Target, a polymer-forming cytoskeletal protein from Comamonadaceae (possibly a single domain of it): MNDRTNEAGCIVIGEGVTVSGKFVVPGRAVINGSLEGDLQADEILVGAQGKLVGNIKVRKADVFGEVHDTLLASEHLIIRSTGRVNGNASYGEIEIERGGLVQGAIVPAKAAVAVPAVLKPADLQIVSGQ

Starting design, a 70-residue minibinder: SISFFPAYLKIDKPGNNIYIDMRISISPEDISKFIRLFTELKEENEDRKKIKIEIEQISKNELDVKITIQ

Modelled complex:
Amino acid sequence: MNDRTNEAGCIVIGEGVTVSGKFVVPGRAVINGSLEGDLQADEILVGAQGKLVGNIKVRKADVFGEVHDTLLASEHLIIRSTGRVNGNASYGEIEIERGGLVQGAIVPAKAAVAVPAVLKPADLQIVSGQ
Amino acid sequence: SISFFPAYLKIDKPGNNIYIDMRISISPEDISKFIRLFTELKEENEDRKKIKIEIEQISKNELDVKITIQ
């Protein structure tokens, strides 16, 4: 049992368990079984045997197993070497390990966010009238 | 083995916003462990007005659990 599950409300869905429905949990969700539906949490870990289907909204996602349909990871999405993300994935930052797979649409969570324009001098500080 | 493989929820900070409305599919051999888990969770929190836990067995292998924590 991982001690980190004790810091906030969390849920663990074990292998061989299939659940469906709506889940709003303020902390961490660990999915080693099968979950279908709506999930909102701070962090998710989808274990290598885990399968997650539906509308998933988190801050951070760590994917060893399968995620289908819609995943929003507003800060960070990590797709591990066994991980599979099928459908629409939105992310703040994304990391895909060698062997990880994404099939479908991948977009930044803030599609209207300014281009990373750290190389544009005009965005620094400015002098009026320029 | 003794693996705690069913879903479980740990409530260690009262007042956290939690909403779970789920149907659990699990073998008939294990469903009584789930019912006991959620019943114990309900009893541990029966004095807390912001915590509502509803448990309904639908069939030999299906359990509806609704947990609301405001």

The site lay near the target's N-terminus, along strand residues Ile11 to Ser20 and Lys22 to Val25 and the loops around them. This stretch is rich in valine, isoleucine and glycine, and exposed strands of this kind can offer a partner both backbone hydrogen bonds and hydrophobic surface. All structures and outcomes here are model predictions, and experiments might show something different.

The starting design, which had no reliable placement on the target, served as the first lead. Each design was made from the current lead and compared with it.

## Design 1: positions 10 and 21

The swaps were Lys10 to Arg in the binder's first strand and Asp21 to Thr in its second. Neither old residue had an assignable contact. The result was a predicted loss. The binder still lacked a dependable pose, so there were no contacts to explain it.

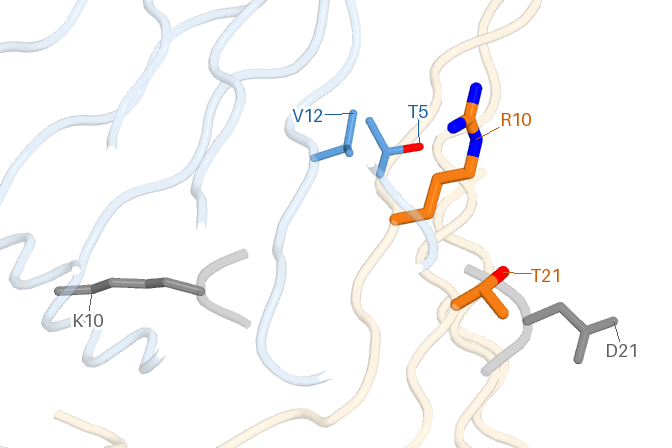
Lys10 to Arg and Asp21 to Thr near target Thr5 and Val12, with old side chains gray, new ones orange and target residues blue. Only one of the repeated predictions is pictured each time, with dashes for its possible hydrogen bonds; the text counts only contacts that most of the models share.

## Design 2: positions 19 and 22

The binder's second strand, with no known partners yet, took Tyr19 to Phe and Met22 to Asn. Predicted binding was reduced, and the placement stayed uncertain. Making position 22 polar may have removed useful hydrophobic surface, but its effect could not be separated from that of the lost tyrosine hydroxyl.

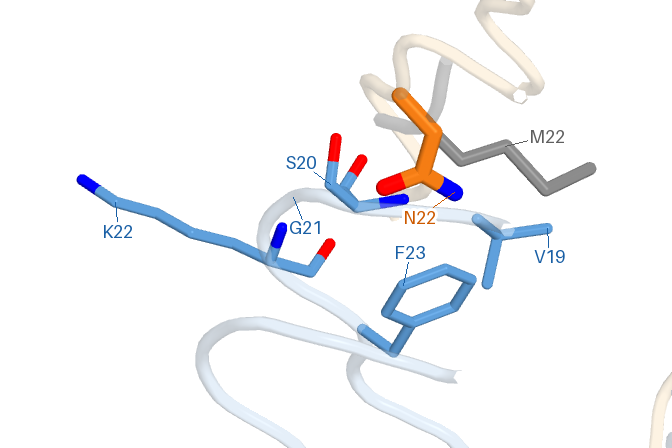
Met22 to Asn beside target residues Val19 to Phe23.

## Design 3: positions 7, 20 and 23

Ala7 to His, in the loop before the binder's first strand, came with Ile20 to Arg and Arg23 to Leu in the second. None of the old residues had defined contacts. The set was predicted to be harmful, and again no trustworthy pose emerged. Side chains along a strand point to alternate faces, so moving the charge from 23 to 20 may have interrupted a hydrophobic face.

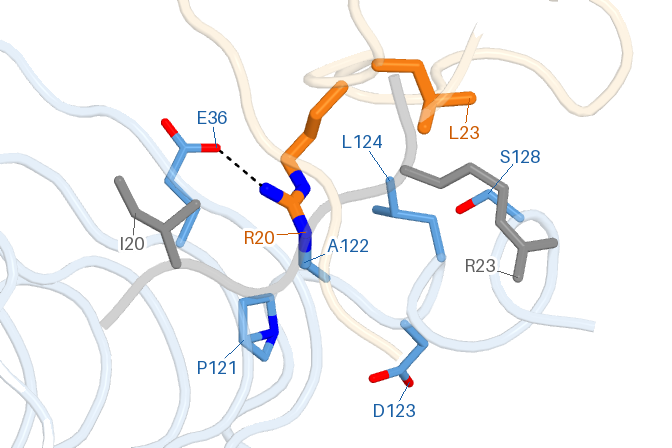
Ile20 to Arg and Arg23 to Leu, shown with target Glu36, Pro121 to Leu124 and Ser128.

## Design 4: positions 5, 7 and 9

Phe5 to Ile and Ala7 to Asn changed the binder's early loop, and Leu9 to Phe its first strand, all at positions without established contacts. Predicted binding was essentially unchanged, and the starting design remained the lead. Phe9 rested against target Ile11 and Ile13, while Ile5 and Asn7 found no consistent partner. This suggested that position 9 could reach a hydrophobic patch, although these swaps brought no net benefit.

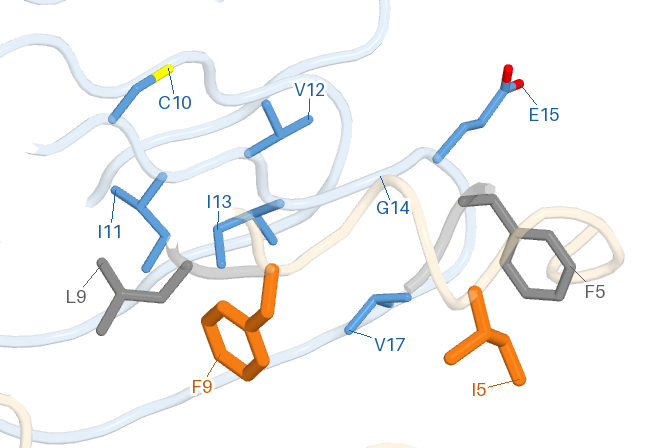
Leu9 to Phe and Phe5 to Ile alongside target Cys10 to Glu15 and Val17.

## Design 5: positions 12, 22 and 23

This design combined Asp12 to His, in the loop after the binder's first strand, with Met22 to Trp and Arg23 to Asn in the second. The old residues had no reliable contacts. A predicted loss followed. With the binder still unplaced, the cause could not be traced to the bulky tryptophan or to either lost charge.

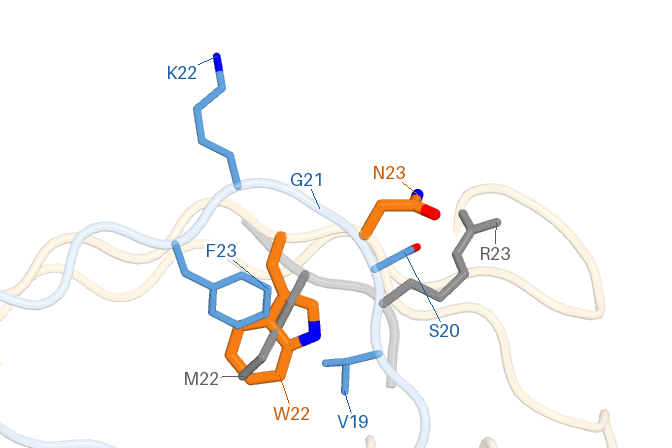
Met22 to Trp and Arg23 to Asn next to target Val19 to Phe23.

## Design 6: positions 9, 10 and 18

Leu9 to Ile and Lys10 to Ile altered the binder's first strand, and Ile18 to Met its second, where no partners had been defined. The outcome was a large predicted gain, and this became the current lead.

The binder now had a defined pose. Ile9 nestled against target Ile11, Ile13 and Val17. Ile10 lay on target Val12 and made a backbone hydrogen bond with it, while Met18 reached target Gly9 and Pro26. Isoleucine branches close to the backbone and favors an extended strand, so the new pair may have helped the binder line up with the target's nonpolar strand. No swap was tested alone, so the credit belonged to the set.

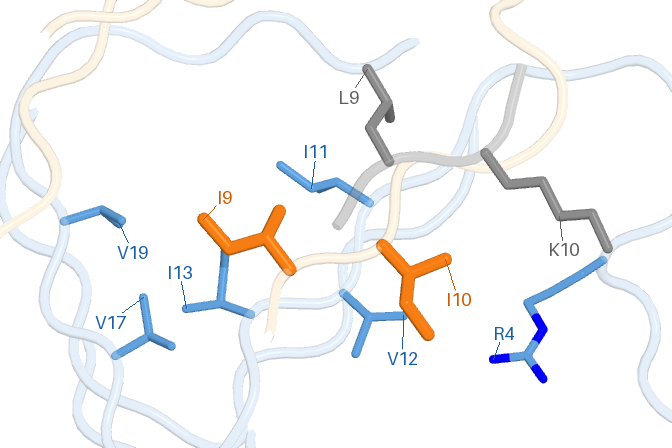
Lys10 to Ile and Leu9 to Ile with target Arg4, Ile11, Val12, Ile13, Val17 and Val19.

## Design 7: positions 21 and 24

The binder's second strand received Asp21 to Asn and Ile24 to Tyr. Asp21 had been hydrogen bonded to target Lys22, backbone to backbone, and Ile24 had leaned on target Val19. Predicted binding was greatly reduced, and the defined pose disappeared. Asparagine can make the same backbone bond, so one plausible cause was that tyrosine fitted poorly where a compact aliphatic group had sat. Losing a negative charge near the lysine may also have mattered.

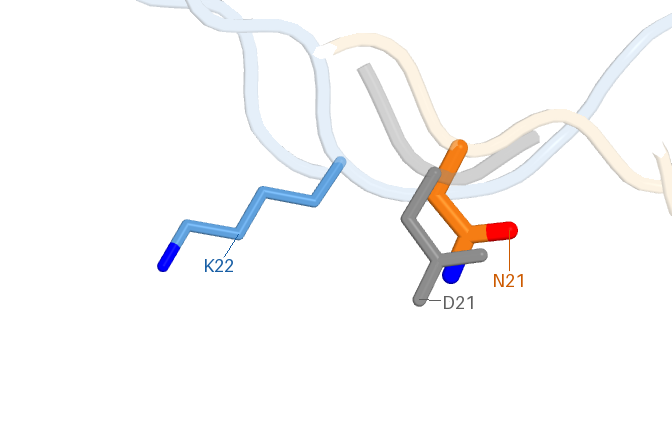
Asp21 to Asn beside target Lys22.

## Design 8: positions 8, 9 and 18

The swaps were Tyr8 to Ser, Ile9 back to Leu, and Met18 to Trp. In the first strand, Tyr8 had covered target Gly14 and bonded to its backbone, and Ile9 had met target Ile11, Ile13 and Val17. Met18, in the second, had touched target Gly9 and Pro26. Together the swaps were predicted to be very harmful.

Ser8 bonded to the backbone of target Val12 instead, and Leu9 kept only target Ile11. Binder Ile10 lost its hold on target Val12, and binder Ile11 no longer met target Ile11. The first strand had apparently slipped out of register, which Trp18's added contact with target Val25 did not offset.

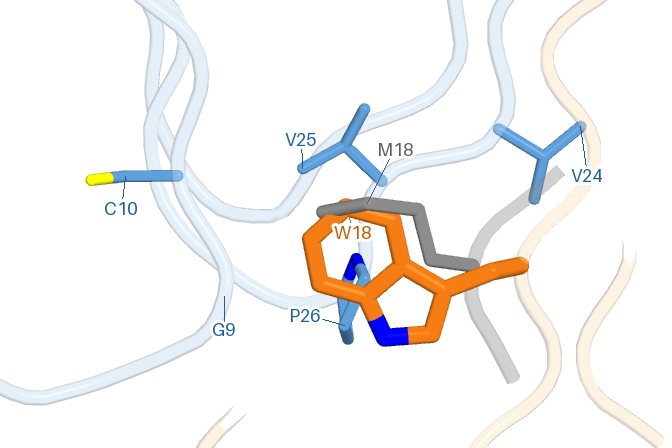
Met18 to Trp among target Gly9, Cys10, Val24, Val25 and Pro26.

## Design 9: positions 24 and 34

Ile24 to Glu, in the binder's second strand, was paired with Phe34 to Met in its helix. The old side chains had rested on target Val19 and Val17, respectively. This gave a large predicted loss, and the binder could no longer be placed reliably. A carboxylate is costly to bury against valine, and a flexible methionine may have covered the patch less well than the ring. Either could have been responsible.

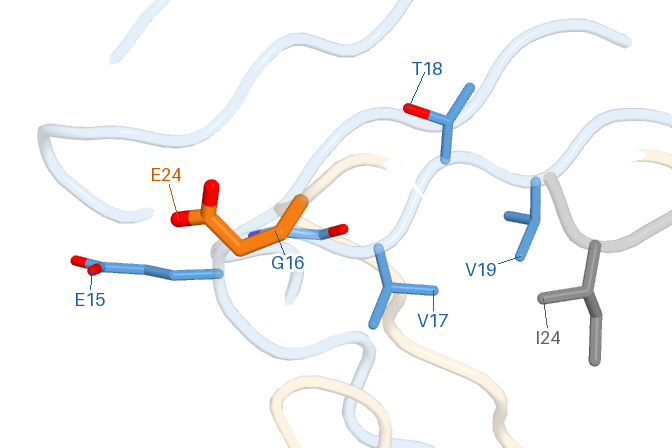
Ile24 to Glu, laid onto the earlier pose, with target Glu15 to Val19.

## Design 10: positions 7 and 23

Ala7 to Glu changed a loop residue that had grazed target Glu15, Gly16 and Val17. Arg23 to Lys changed a strand residue bonded to the backbone of target Ser20. Predicted binding was reduced.

Lys23 kept that bond and Glu7 settled on target Gly16. Binder Pro6 also gained a backbone bond to target Glu15, and Met18 reached target Cys10. The added contacts did not explain the loss, though placing an acid near target Glu15 may have been unfavorable.

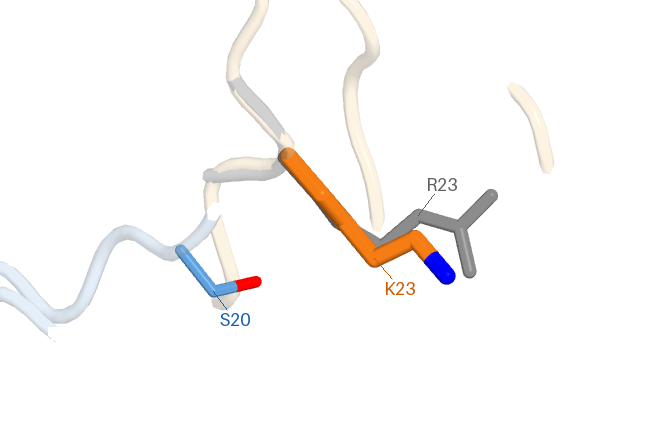
Arg23 to Lys opposite target Ser20.

## Design 11: positions 10 and 41

Ile10 to Leu in the binder's first strand came with Leu41 to Met in its helix. Ile10 had both side-chain contact and a backbone bond with target Val12, whereas Leu41 had no regular target contact. The pair was predicted to be helpful, and both swaps passed into the current lead.

Leu10 only brushed target Cys10, and Met41 stayed off the interface. The contacts offered no explanation for the gain, which might have come from packing within the binder.

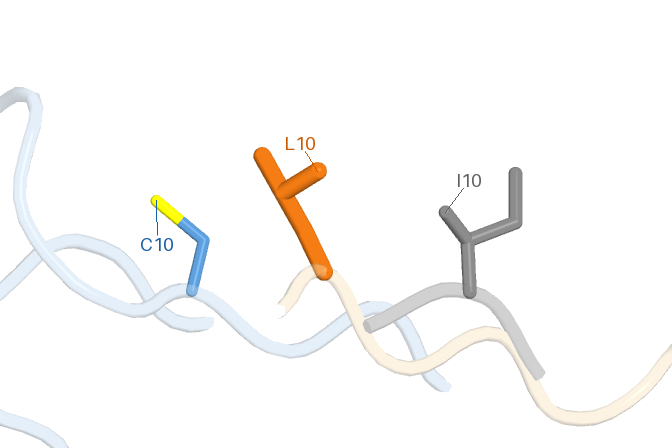
Ile10 to Leu near target Cys10.

## Design 12: positions 7 and 22

Next came Ala7 to Gln in the binder's loop and Met22 to Phe in its second strand. Ala7 had lightly touched target Val17, and Met22 had lain against target Val19 and Phe23. A large predicted loss resulted.

Phe22 kept the same partners, and Gln7 skimmed target Gly14, Glu15 and Val17. Binder Tyr8 moved from target Val12 to Val17, while Met18 picked up target Val25 and Ile24 added target Val17. A rigid ring may have forced its neighbors to adjust where methionine could bend to fit, although Gln7 could also have contributed.

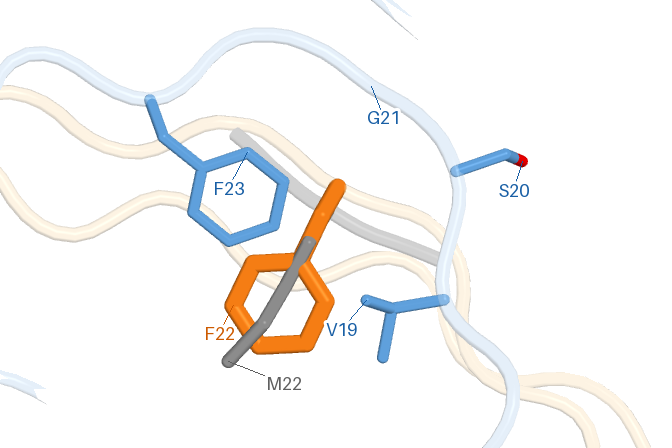
Met22 to Phe with target Val19, Ser20, Gly21 and Phe23.

## Design 13: positions 10 and 16

Leu10 to His in the first strand accompanied Asn16 to Asp in the loop between the binder's strands. The old residues had made glancing contact with target Cys10 and Pro26, respectively. These swaps were predicted to be harmful.

His10 pressed against target Cys10 and bonded to its backbone, and Asp16 sat more firmly on target Pro26. Closer contact may not have repaid the cost of drawing polar or charged groups out of water onto largely nonpolar partners.

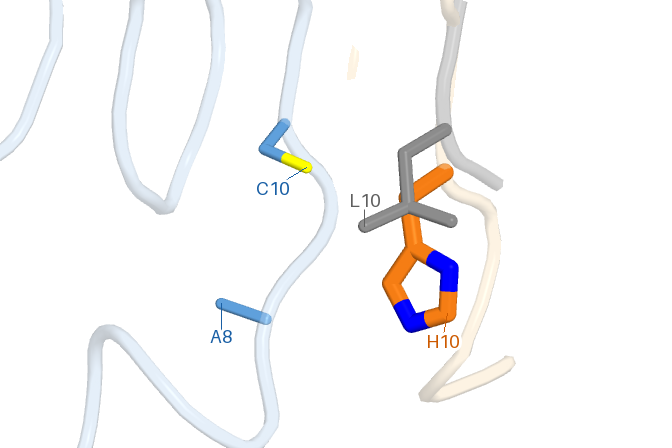
Leu10 to His beside target Ala8 and Cys10.

## Design 14: positions 10 and 20

Each binder strand took a smaller residue, with Leu10 to Ala and Ile20 to Thr. Leu10 had just reached target Cys10, and Ile20 had been seated on target Phe23. Predicted binding was sharply reduced.

Ala10 touched target Val12 and bonded to its backbone, and Thr20 still met target Phe23. Both swaps removed hydrophobic bulk, and threonine brought a hydroxyl toward an aromatic ring, so poorer burial was a likely cause.

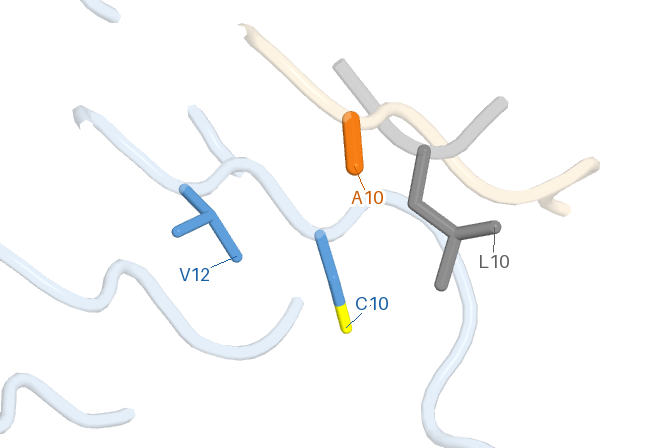
Leu10 to Ala near target Cys10 and Val12.

## Design 15: positions 17 and 24

The binder's second strand took Asn17 to Gly and Ile24 to Val. Asn17 had been at the fringe of target Val24 and Pro26, and Ile24 had sat on target Val19. The pair was predicted to be harmless, with no clear benefit, and was not carried forward.

Both positions kept their contacts. Valine preserved isoleucine's branched, nonpolar character, unlike the tyrosine and glutamate in designs 7 and 9, which probably explained why it was tolerated.

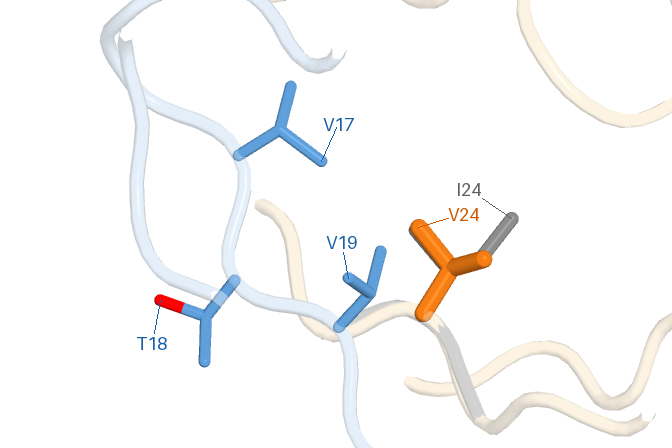
Ile24 to Val against target Val17, Thr18 and Val19.

## Design 16: positions 13, 20 and 23

Lys13 to Asp, in the loop between the binder's strands, joined Ile20 to Val and Arg23 to Glu in the second strand. Lys13 had no lasting target contact, Ile20 had met target Phe23, and Arg23 had bonded to the backbone of target Ser20. The combination produced a large predicted loss.

Val20 and Glu23 kept those contacts, Asp13 touched target Gly9, and binder Tyr8 shifted from target Val12 to Val17. Binder Asp12 gained a salt bridge to target Arg4 but also came close to the like-charged target Glu7. The added negative charge may have suited the acidic residues around the site poorly, and the smaller Val20 may have added to the cost.

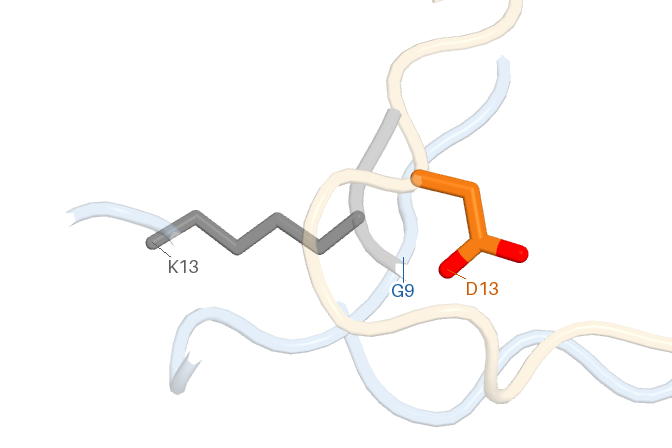
Lys13 to Asp next to target Gly9.

## Design 17: positions 12 and 44

Asp12 to Pro changed the loop after the binder's first strand, and Glu44 to Lys its helix. Asp12 had grazed target Ala8 and Gly9, and Glu44 had no consistent target partner. Predicted binding was improved, making this the current lead.

Pro12 lightly touched target Thr5 and Cys10, Lys44 stayed clear, and binder Lys13 now lay against target Ala8. Proline may have steadied the loop. Both swaps also removed negative charge, the opposite direction from design 16, so electrostatics was another possible reason.

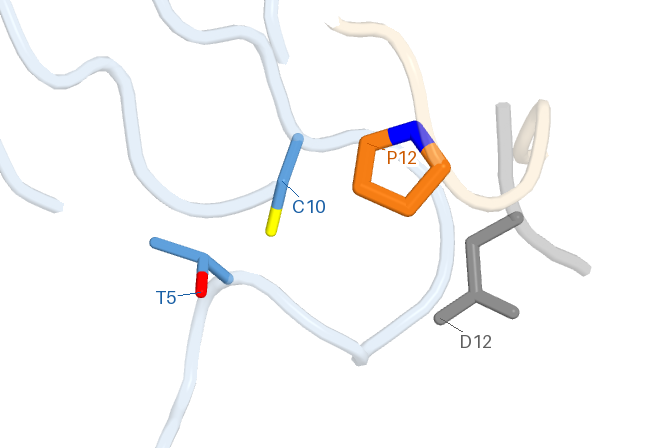
Asp12 to Pro with target Thr5 and Cys10.

## Design 18: positions 7 and 25

Ala7 to Pro in the binder's early loop was combined with Ser25 to Thr in its second strand. Ala7 had skimmed target Glu15, Gly16 and Val17, and Ser25 had a backbone bond to target Thr18. The result was a predicted gain, and both swaps were kept.

Pro7 settled onto target Gly16 and binder Pro6 onto target Glu15, although Tyr8 lost contact with target Val12. Thr25 retained the backbone bond and added packing against target Thr18. Proline may have stiffened the approach to the first strand, while threonine supplied a methyl group and a stronger strand preference.

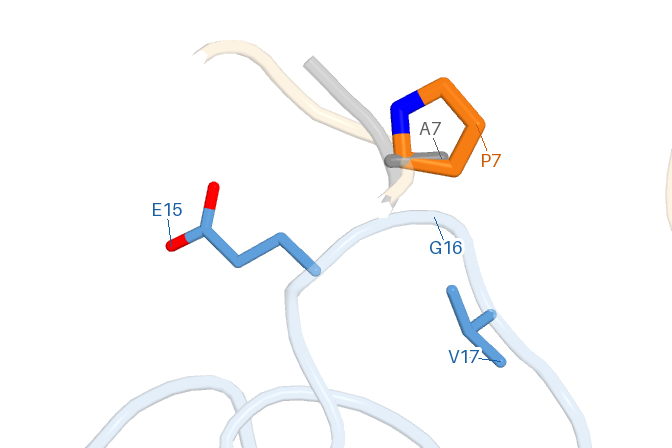
Ala7 to Pro beside target Glu15, Gly16 and Val17.

## What the predictions favor

Design 18 was the best overall, with a confidently modelled interface and a large predicted gain over the start. It carried the swaps of designs 6, 11, 17 and 18, with Leu superseding Ile at position 10.

Final design: SISFFPPYILIPKPGNNMYIDMRITISPEDISKFIRLFTEMKEKNEDRKKIKIEIEQISKNELDVKITIQ

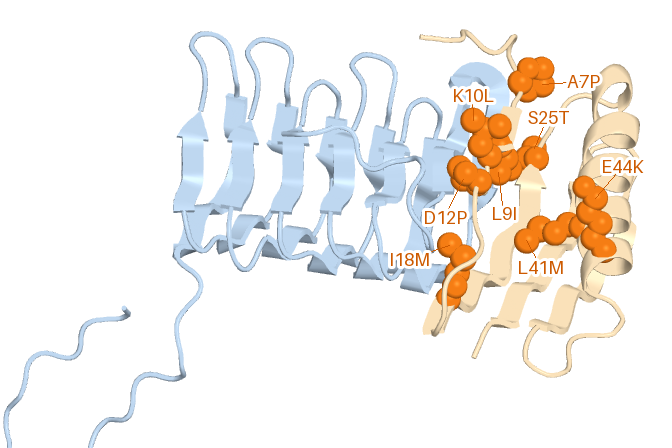
The final complex, with the target pale blue, the binder pale orange and side chains that differ from the start as orange spheres.

The predictions favored two binder strands paired with the target's backbone. Binder Tyr8 and Leu10 bonded to target Gly14 and Val12, and the adjoining Lys13 to target Gly9. In the second strand, binder Tyr19, Asp21, Arg23 and Thr25 bonded to target Val24, Lys22, Ser20 and Thr18, respectively.

Between these bonds, the favored side chains were mostly aliphatic and medium-sized. Binder Ile9 covered target Ile11, Ile13 and Val17, with binder Ile11 also on target Ile11. Met18 met target Gly9, Cys10 and Pro26, Ile20 met target Phe23, and Met22 spanned target Val19 and Phe23. Position 24 accepted Ile or Val against target Val19, and helix residue Phe34 covered target Val17. At the edges, the better designs had Leu at 10, prolines at 7 and 12, and Thr at 25.

Predicted losses accompanied aromatic rings at binder positions 18, 22 or 24, polar or smaller residues at 10 or 20, a charge at 24, and added acids in the loops. Because swaps always came in groups, these preferences remained inferences. Extra contacts alone did not signal better predicted binding, and the models favored keeping the strands in register with closely fitting nonpolar side chains.